The target was a DUF6961 family protein from Sphingobium, possibly a single domain of it: MLDDWDLWAAAQQVIKQHGAKAPVYVTQRIGELAAAGDLDGVQAWQAIAERVDQLMDYRTGRPLNKQ

The starting binder was a 122-residue nanobody: QVQLQESGGGLVQAGGSLRLSCAASGNIYSIIATGWYRQAPGKEREFVAGITIEGRIDYADSVKGRFTISRDNAKNTVYLQMNSLKPEDTAVYYCAVLAPTDDDETRFIKYWGQGTQVTVSS

The predicted pose of the binder on its target:
Amino acid sequence: MLDDWDLWAAAQQVIKQHGAKAPVYVTQRIGELAAAGDLDGVQAWQAIAERVDQLMDYRTGRPLNKQ
Amino acid sequence: QVQLQESGGGLVQAGGSLRLSCAASGNIYSIIATGWYRQAPGKEREFVAGITIEGRIDYADSVKGRFTISRDNAKNTVYLQMNSLKPEDTAVYYCAVLAPTDDDETRFIKYWGQGTQVTVSS
Repeated sequence: MLDDWDLWAAAQQVIKQHGAKAPVYVTQRIGELAAAGDLDGVQAWQAIAERVDQLMDYRTGRPLNKQ
Repeated sequence: QVQLQESGGGLVQAGGSLRLSCAASGNIYSIIATGWYRQAPGKEREFVAGITIEGRIDYADSVKGRFTISRDNAKNTVYLQMNSLKPEDTAVYYCAVLAPTDDDETRFIKYWGQGTQVTVSS
């Protein structure tokens, strides 16, 4: 089970690997998992996609907030 | 497949220090993040500190200023320096790494170490 720390780390890695195409990549991954009936995979990747969207909106921000 | 070996736990008096180590072996190039977690008796496992392959670091509020996470890439080892220890820090401490499972990042999974006991006496 992925926790909040894991989901942010995964989102950052997706952006590192795919750059500006990261949103397209996560949408395609969700579609593939849904077509395969992998509901746990869909849930995990939807959580990753939400974080990718947030990181792409904050181009100069850090992937994980300092407190 | 990643294997983790924790070490450095033990018994220490309040106010003391310990350094935990998490040595990784196996498919270490797939690791994207390493975290330390702890679980006290009767409580849920909680995040303590994490470091990503990019060098991003985060801490739980309860340990900020007292604990420091670091990584030695040459030894594939992540450390948790625990200073100013309190009895409430008593727990089994686990390291965990996040890595993709196989083909093209189809899934991310977490590999866990065996845990090391930290006991802080008053």

The site was largely helical, with an exposed Trp5, a hydrophobic patch around Trp45, and acidic groups at Asp3, Asp6 and Asp38. The nanobody gathered Ala33, Phe47, Thr52 and Asp58 around the first of these, while its CDR3 set Phe108 in the patch and met the acids with Arg107 and Lys110. Numbering runs sequentially along each chain and follows no antibody scheme. All structures and outcomes here were predicted by computation, not measured, and real binding may differ. Each trial altered the current lead, the best design up to that point.

The first trial made R56K in CDR2, where Arg56 lay against the like-charged Arg62 of the target. The ranking was essentially unchanged, and the starting design remained the current lead. Lys56 only grazed the target's Trp5 and Gln12, so it probably traded an awkward contact for little of value.

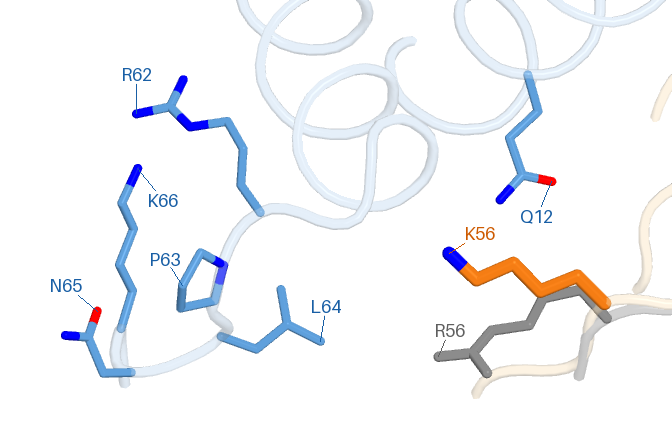
R56K near target Gln12 and Arg62, with the old side chain gray, the new one orange and target residues blue. The close-ups each come from a single predicted structure, whose polar contacts are dashed; a bond that most other predictions lack is treated as absent in the text.

E54V replaced a CDR2 glutamate that rested against the target's Lys16 and formed a salt bridge with it. Predicted affinity fell sharply, and the nanobody could no longer be placed reliably. Valine carries no charge and may have been too short to compensate by packing along the lysine.

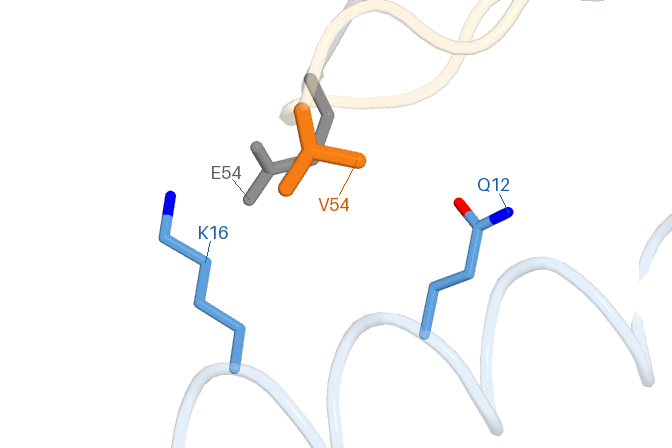
E54V beside target Gln12 and Lys16.

The third trial paired I53V with L98D. Ile53 in CDR2 had brushed the target's Gln13, and Leu98 in CDR3 had leaned on its Asp6. The variant ranked far lower, with no dependable binding geometry. A carboxylate beside Asp6 would plausibly be repelled, although the two substitutions were not separated.

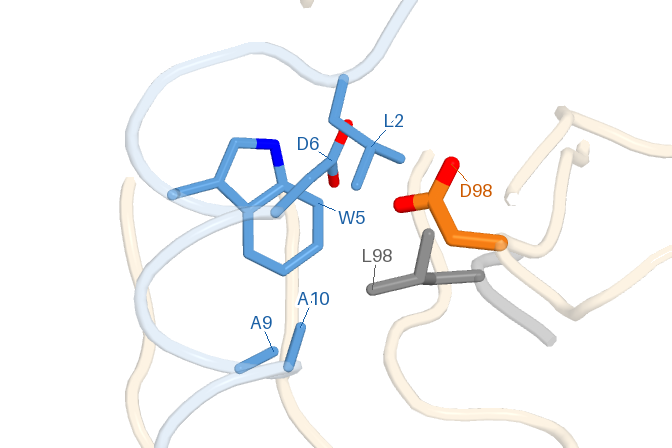
L98D near target Asp6, Ala9 and Ala10.

D58N and L98G altered the residues lying against target Trp5 and Asp6, respectively. This design was expected to be a much weaker binder, and its placement was uncertain. Glycine may have left a cavity and loosened CDR3, but the lost charge at position 58 could also have mattered.

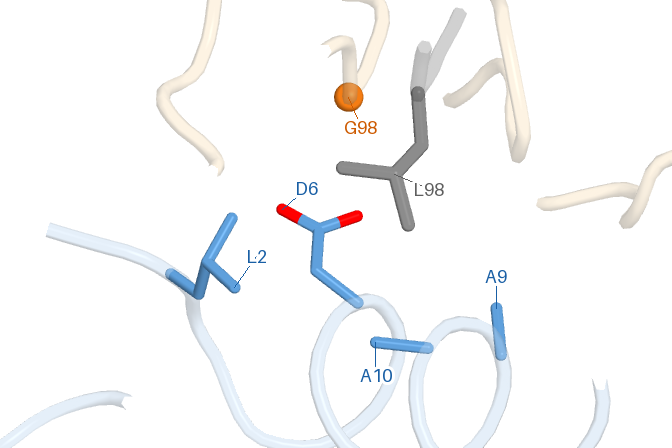
L98G with target Leu2, Asp6 and Ala10.

L98F changed the same leucine beside target Asp6, this time alone. Predicted affinity dropped steeply, and no well-defined complex emerged. Since phenylalanine is also hydrophobic, the position appeared to depend on leucine's size and shape.

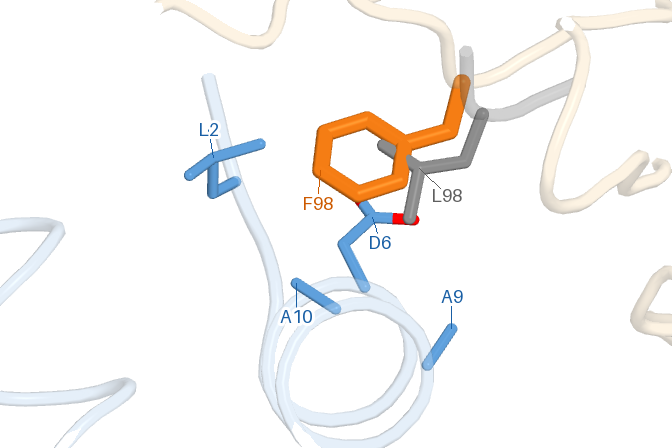
L98F facing target Asp6, Ala9 and Ala10.

In the sixth trial, G50N and D58V changed two CDR2 neighbours of the target's Trp5, which Gly50 skimmed and Asp58 pressed against. The pair ranked far below the current lead and gave no trustworthy contacts. Added bulk at position 50 or branching at 58 might have disturbed the seat of the indole ring.

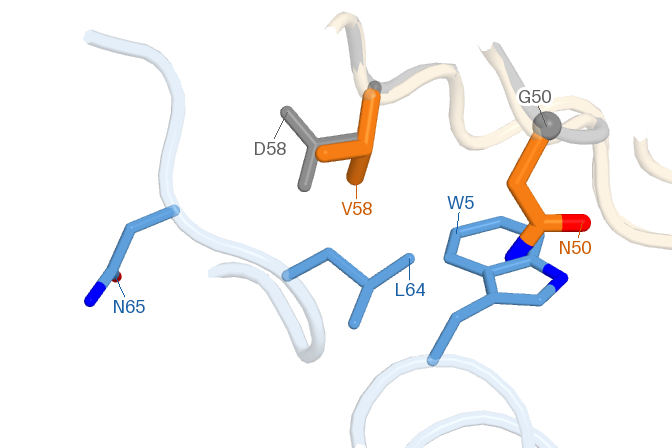
G50N and D58V overlaid on the earlier pose, near target Trp5, Leu64 and Asn65.

T52D came together with K110R. Thr52 had flanked target Trp5, while Lys110 formed salt bridges with target Asp3 and Asp6. A large fall in predicted affinity followed, and the binding mode was unresolved. Aspartate may have been costly to bury beside the indole, or arginine's broad tip may have fitted the acids poorly despite keeping the charge.

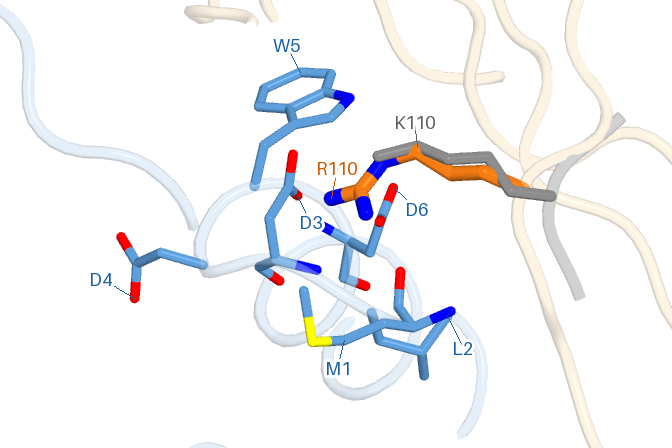
K110R superimposed on the earlier pose, by target Asp3, Asp4 and Asp6.

L98K and E105V replaced the leucine next to target Asp6 and a CDR3 glutamate hydrogen-bonded to target Gln17. The design ranked much lower and could not be positioned with confidence. Lysine might in principle pair with Asp6, but the cost of burying its charge possibly outweighed any attraction. The share due to Val105 was unknown.

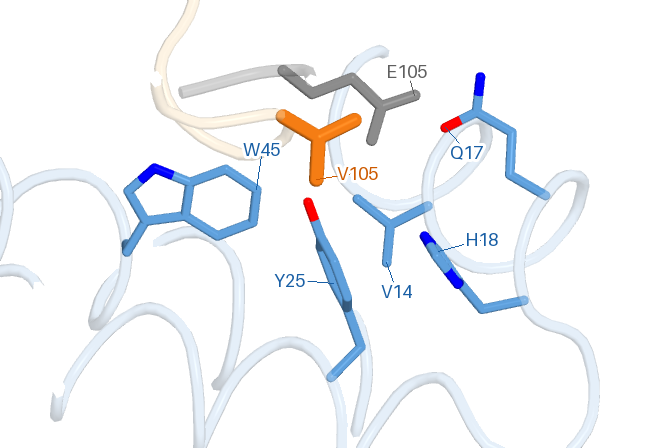
E105V laid onto the earlier pose, among target Gln17, Tyr25 and Trp45.

G50F put an aromatic ring where glycine had made only glancing contact with target Trp5. The result was expected to be a far weaker binder, with no settled orientation. Like the earlier variant containing Asn50, it suggested that the tryptophan needed the room glycine left open.

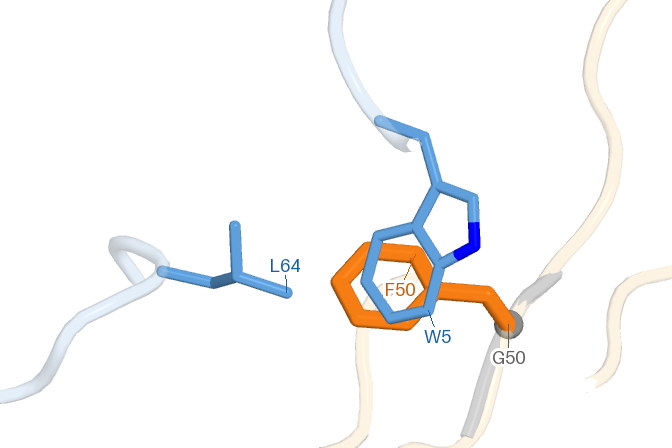
G50F overlaid on the earlier pose, beside target Trp5 and Leu64.

The tenth trial combined R56Q with D104F. Arg56 still lay against target Arg62, and Asp104 in CDR3 made backbone hydrogen bonds with target Tyr25 and Arg29. The variant ranked higher and became the current lead. Gln56 hydrogen-bonded to target Gln12, while Phe104 kept only the backbone bond to Tyr25. Elsewhere, Phe108 lost its packing against target Leu2, as did Lys110 against Asp6. Exchanging charge repulsion for a hydrogen bond, which Lys56 had not supplied, could explain the gain, but neither substitution was tested alone.

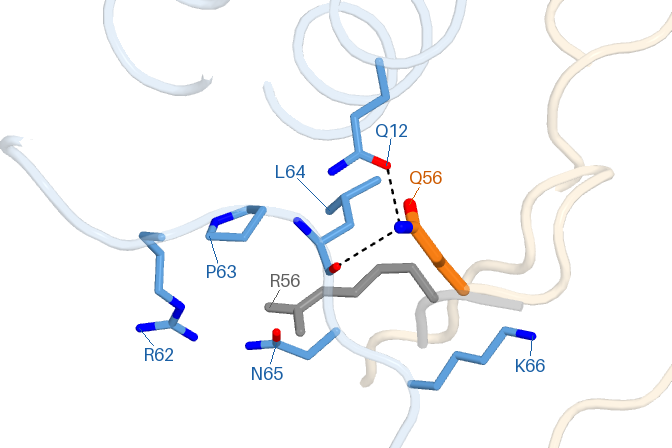
R56Q with target Gln12 and Arg62.

E105P removed the glutamate that bonded to target Gln17. Predicted affinity rose, and the proline was carried forward. It nestled against the target's Glu32 and Leu33. Phe104 exchanged its bond to target Tyr25 for packing against Glu32, and Lys110 regained close contact with target Asp6. Proline restricts the backbone, so it may have steadied a useful loop shape while adding nonpolar surface.

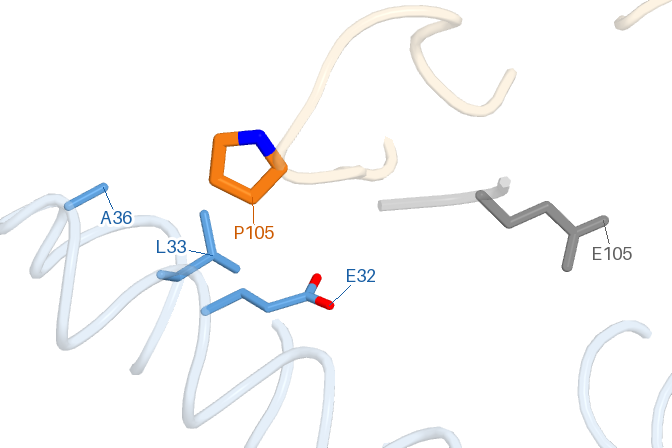
E105P near target Glu32, Leu33 and Ala36, with the old binder laid onto the new pose.

P100L changed a CDR3 proline that had no consistent contact with the target. This design ranked above the current lead and replaced it. Leu100 touched target Gln17 and Trp45 only lightly, but binder Ile32, Leu98 and Thr106 gained packing against target Ala9, Ala10 and Arg29, respectively. The benefit was probably indirect, with the freed loop letting the surfaces settle closer.

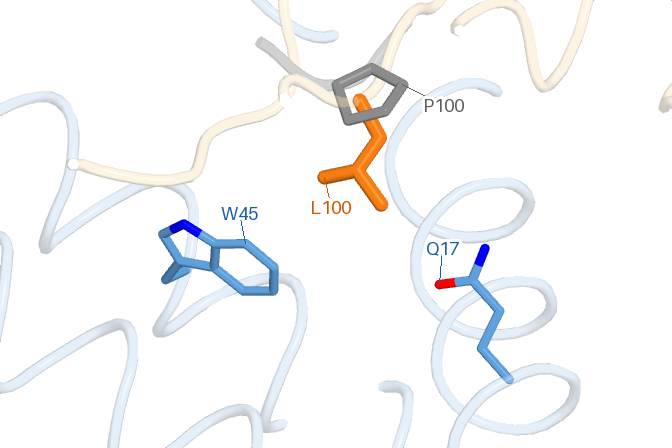
P100L beside target Gln17 and Trp45.

I32V and E54L were then made together. Ile32 in CDR1 lay against target Ala9 and Gln13, and Glu54 still touched target Lys16, though by now without the salt bridge. The variant was expected to be a stronger binder, and both substitutions were kept. Val32 retained the contact with Gln13, and Leu54 spanned target Gln12 and Lys16. Leucine may have reached the hydrocarbon stems of these polar residues better than valine could in E54V. However, the background had changed since that trial, and Val32 may have contributed.

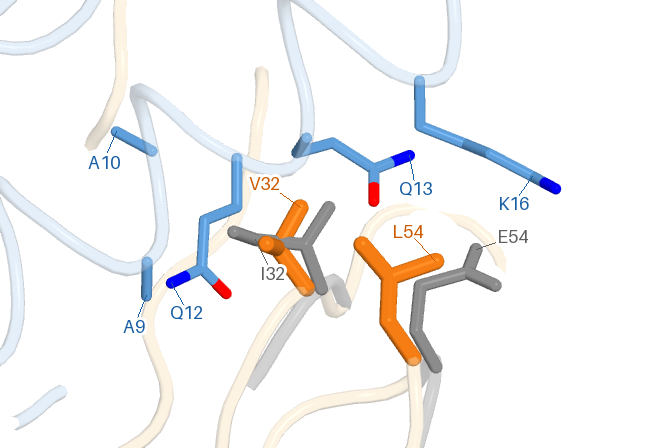
I32V and E54L along target Ala9, Gln12, Gln13 and Lys16.

V32L enlarged the valine resting on target Gln13. Predicted affinity fell a long way. Leu32 still met Gln13, while Phe108 gained contact with target Leu2 and lost it with Val14. These modest shifts did not explain so large a drop, although the position may have preferred the beta-branching shared by valine and isoleucine.

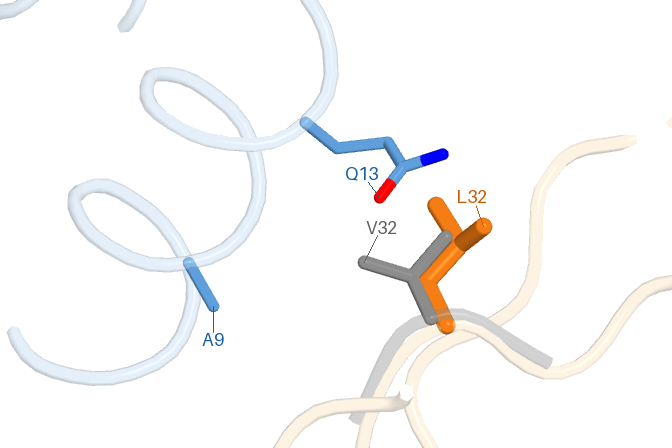
V32L next to target Ala9 and Gln13.

R107H and K110H replaced the CDR3 residues that formed salt bridges with the target, Arg107 with Asp38 and Lys110 with Asp3 and Asp6. The design ranked far lower, and no reliable complex was predicted. Histidine is shorter and mostly uncharged at neutral pH, so it probably could not sustain those pairings.

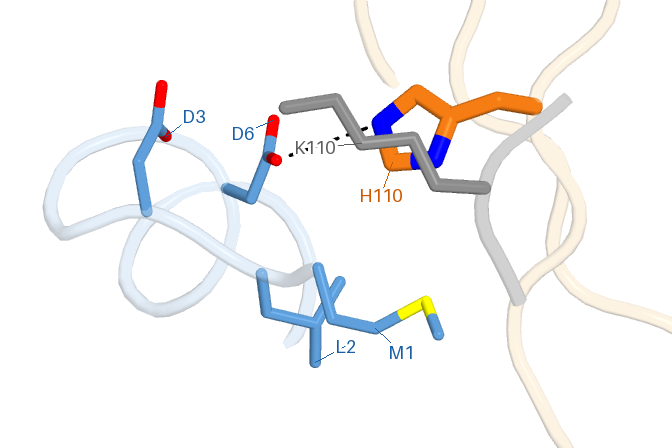
K110H near target Asp3 and Asp6.

T106W was paired with F108H. Thr106 had lain against target Arg29 and made a backbone hydrogen bond with Trp45, while Phe108 sat among target Ala10, Val14, Trp45 and Ile48. A much weaker binder was expected, and its position was left undefined. Tryptophan may have crowded the loop, and the smaller, more polar histidine may have filled the hydrophobic patch poorly.

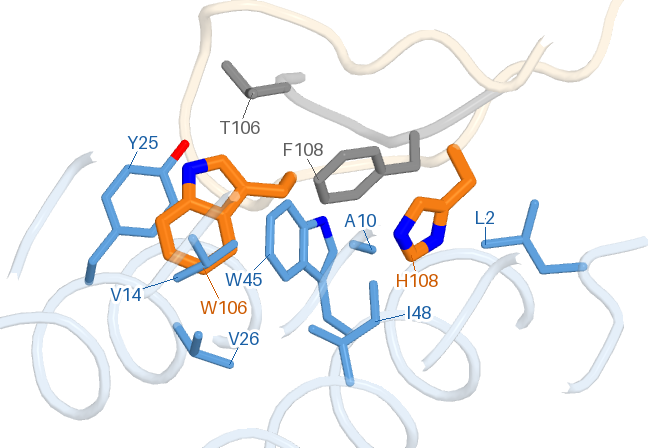
T106W and F108H superimposed on the earlier pose, among target Ala10, Val14, Trp45 and Ile48.

Another trial joined P105D to F108H, altering the proline against target Leu33 and the phenylalanine in the hydrophobic patch. Predicted affinity fell heavily, leaving no credible geometry to inspect. Both substitutions brought polar groups to nonpolar contacts. The recurrence of His108 made it a suspect, but it was never examined alone.

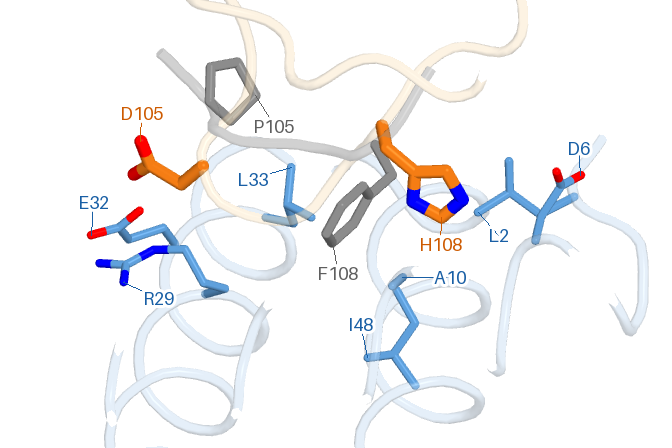
P105D and F108H laid onto the earlier pose, near target Ala10, Glu32, Leu33 and Ile48.

The best design overall came from the thirteenth trial and carried I32V, E54L, R56Q, P100L, D104F and E105P. It ranked far higher than the starting nanobody, and its interface was predicted with confidence.

Its sequence was: QVQLQESGGGLVQAGGSLRLSCAASGNIYSIVATGWYRQAPGKEREFVAGITILGQIDYADSVKGRFTISRDNAKNTVYLQMNSLKPEDTAVYYCAVLALTDDFPTRFIKYWGQGTQVTVSS

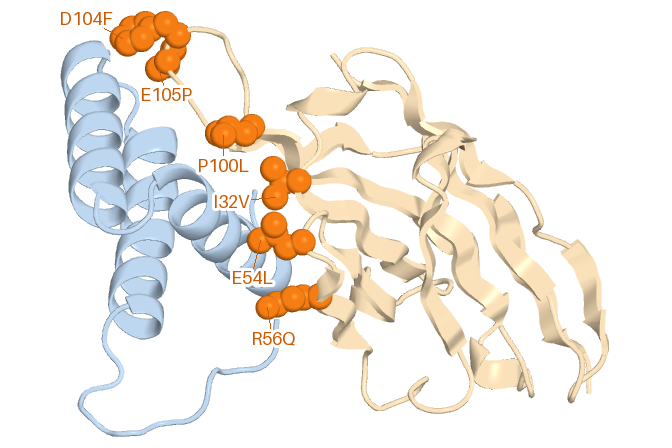
The final complex, with the target pale blue, the binder pale orange and side chains that differ from the start as orange spheres.

The predictions favored a binder that preserved its original anchors. Ala33, Phe47, Thr52 and Asp58 surrounded target Trp5, with Gly50 leaving room. Phe108 occupied the hydrophobic patch, beside the backbone bond between Thr106 and target Trp45. Arg107 and Lys110 offered long, positive side chains to the target's aspartates, and Tyr37 hydrogen-bonded to its Asp3. Leu98 fitted against target Asp6 and Ala10, and every variant that replaced it ranked far lower.

Around that core, the predictions favored a beta-branched residue at binder position 32, leucine at 54, a neutral hydrogen-bonding side chain at 56, and a CDR3 bearing Leu100, Phe104 and Pro105. Among the gains, only those from Leu100 and Pro105 were shown individually. The predictions disfavored bulk at 50, leucine at 32 and valine at 54, along with combinations that disturbed the tryptophan's surroundings, removed the positive charges at 107 and 110, or made position 108 more polar.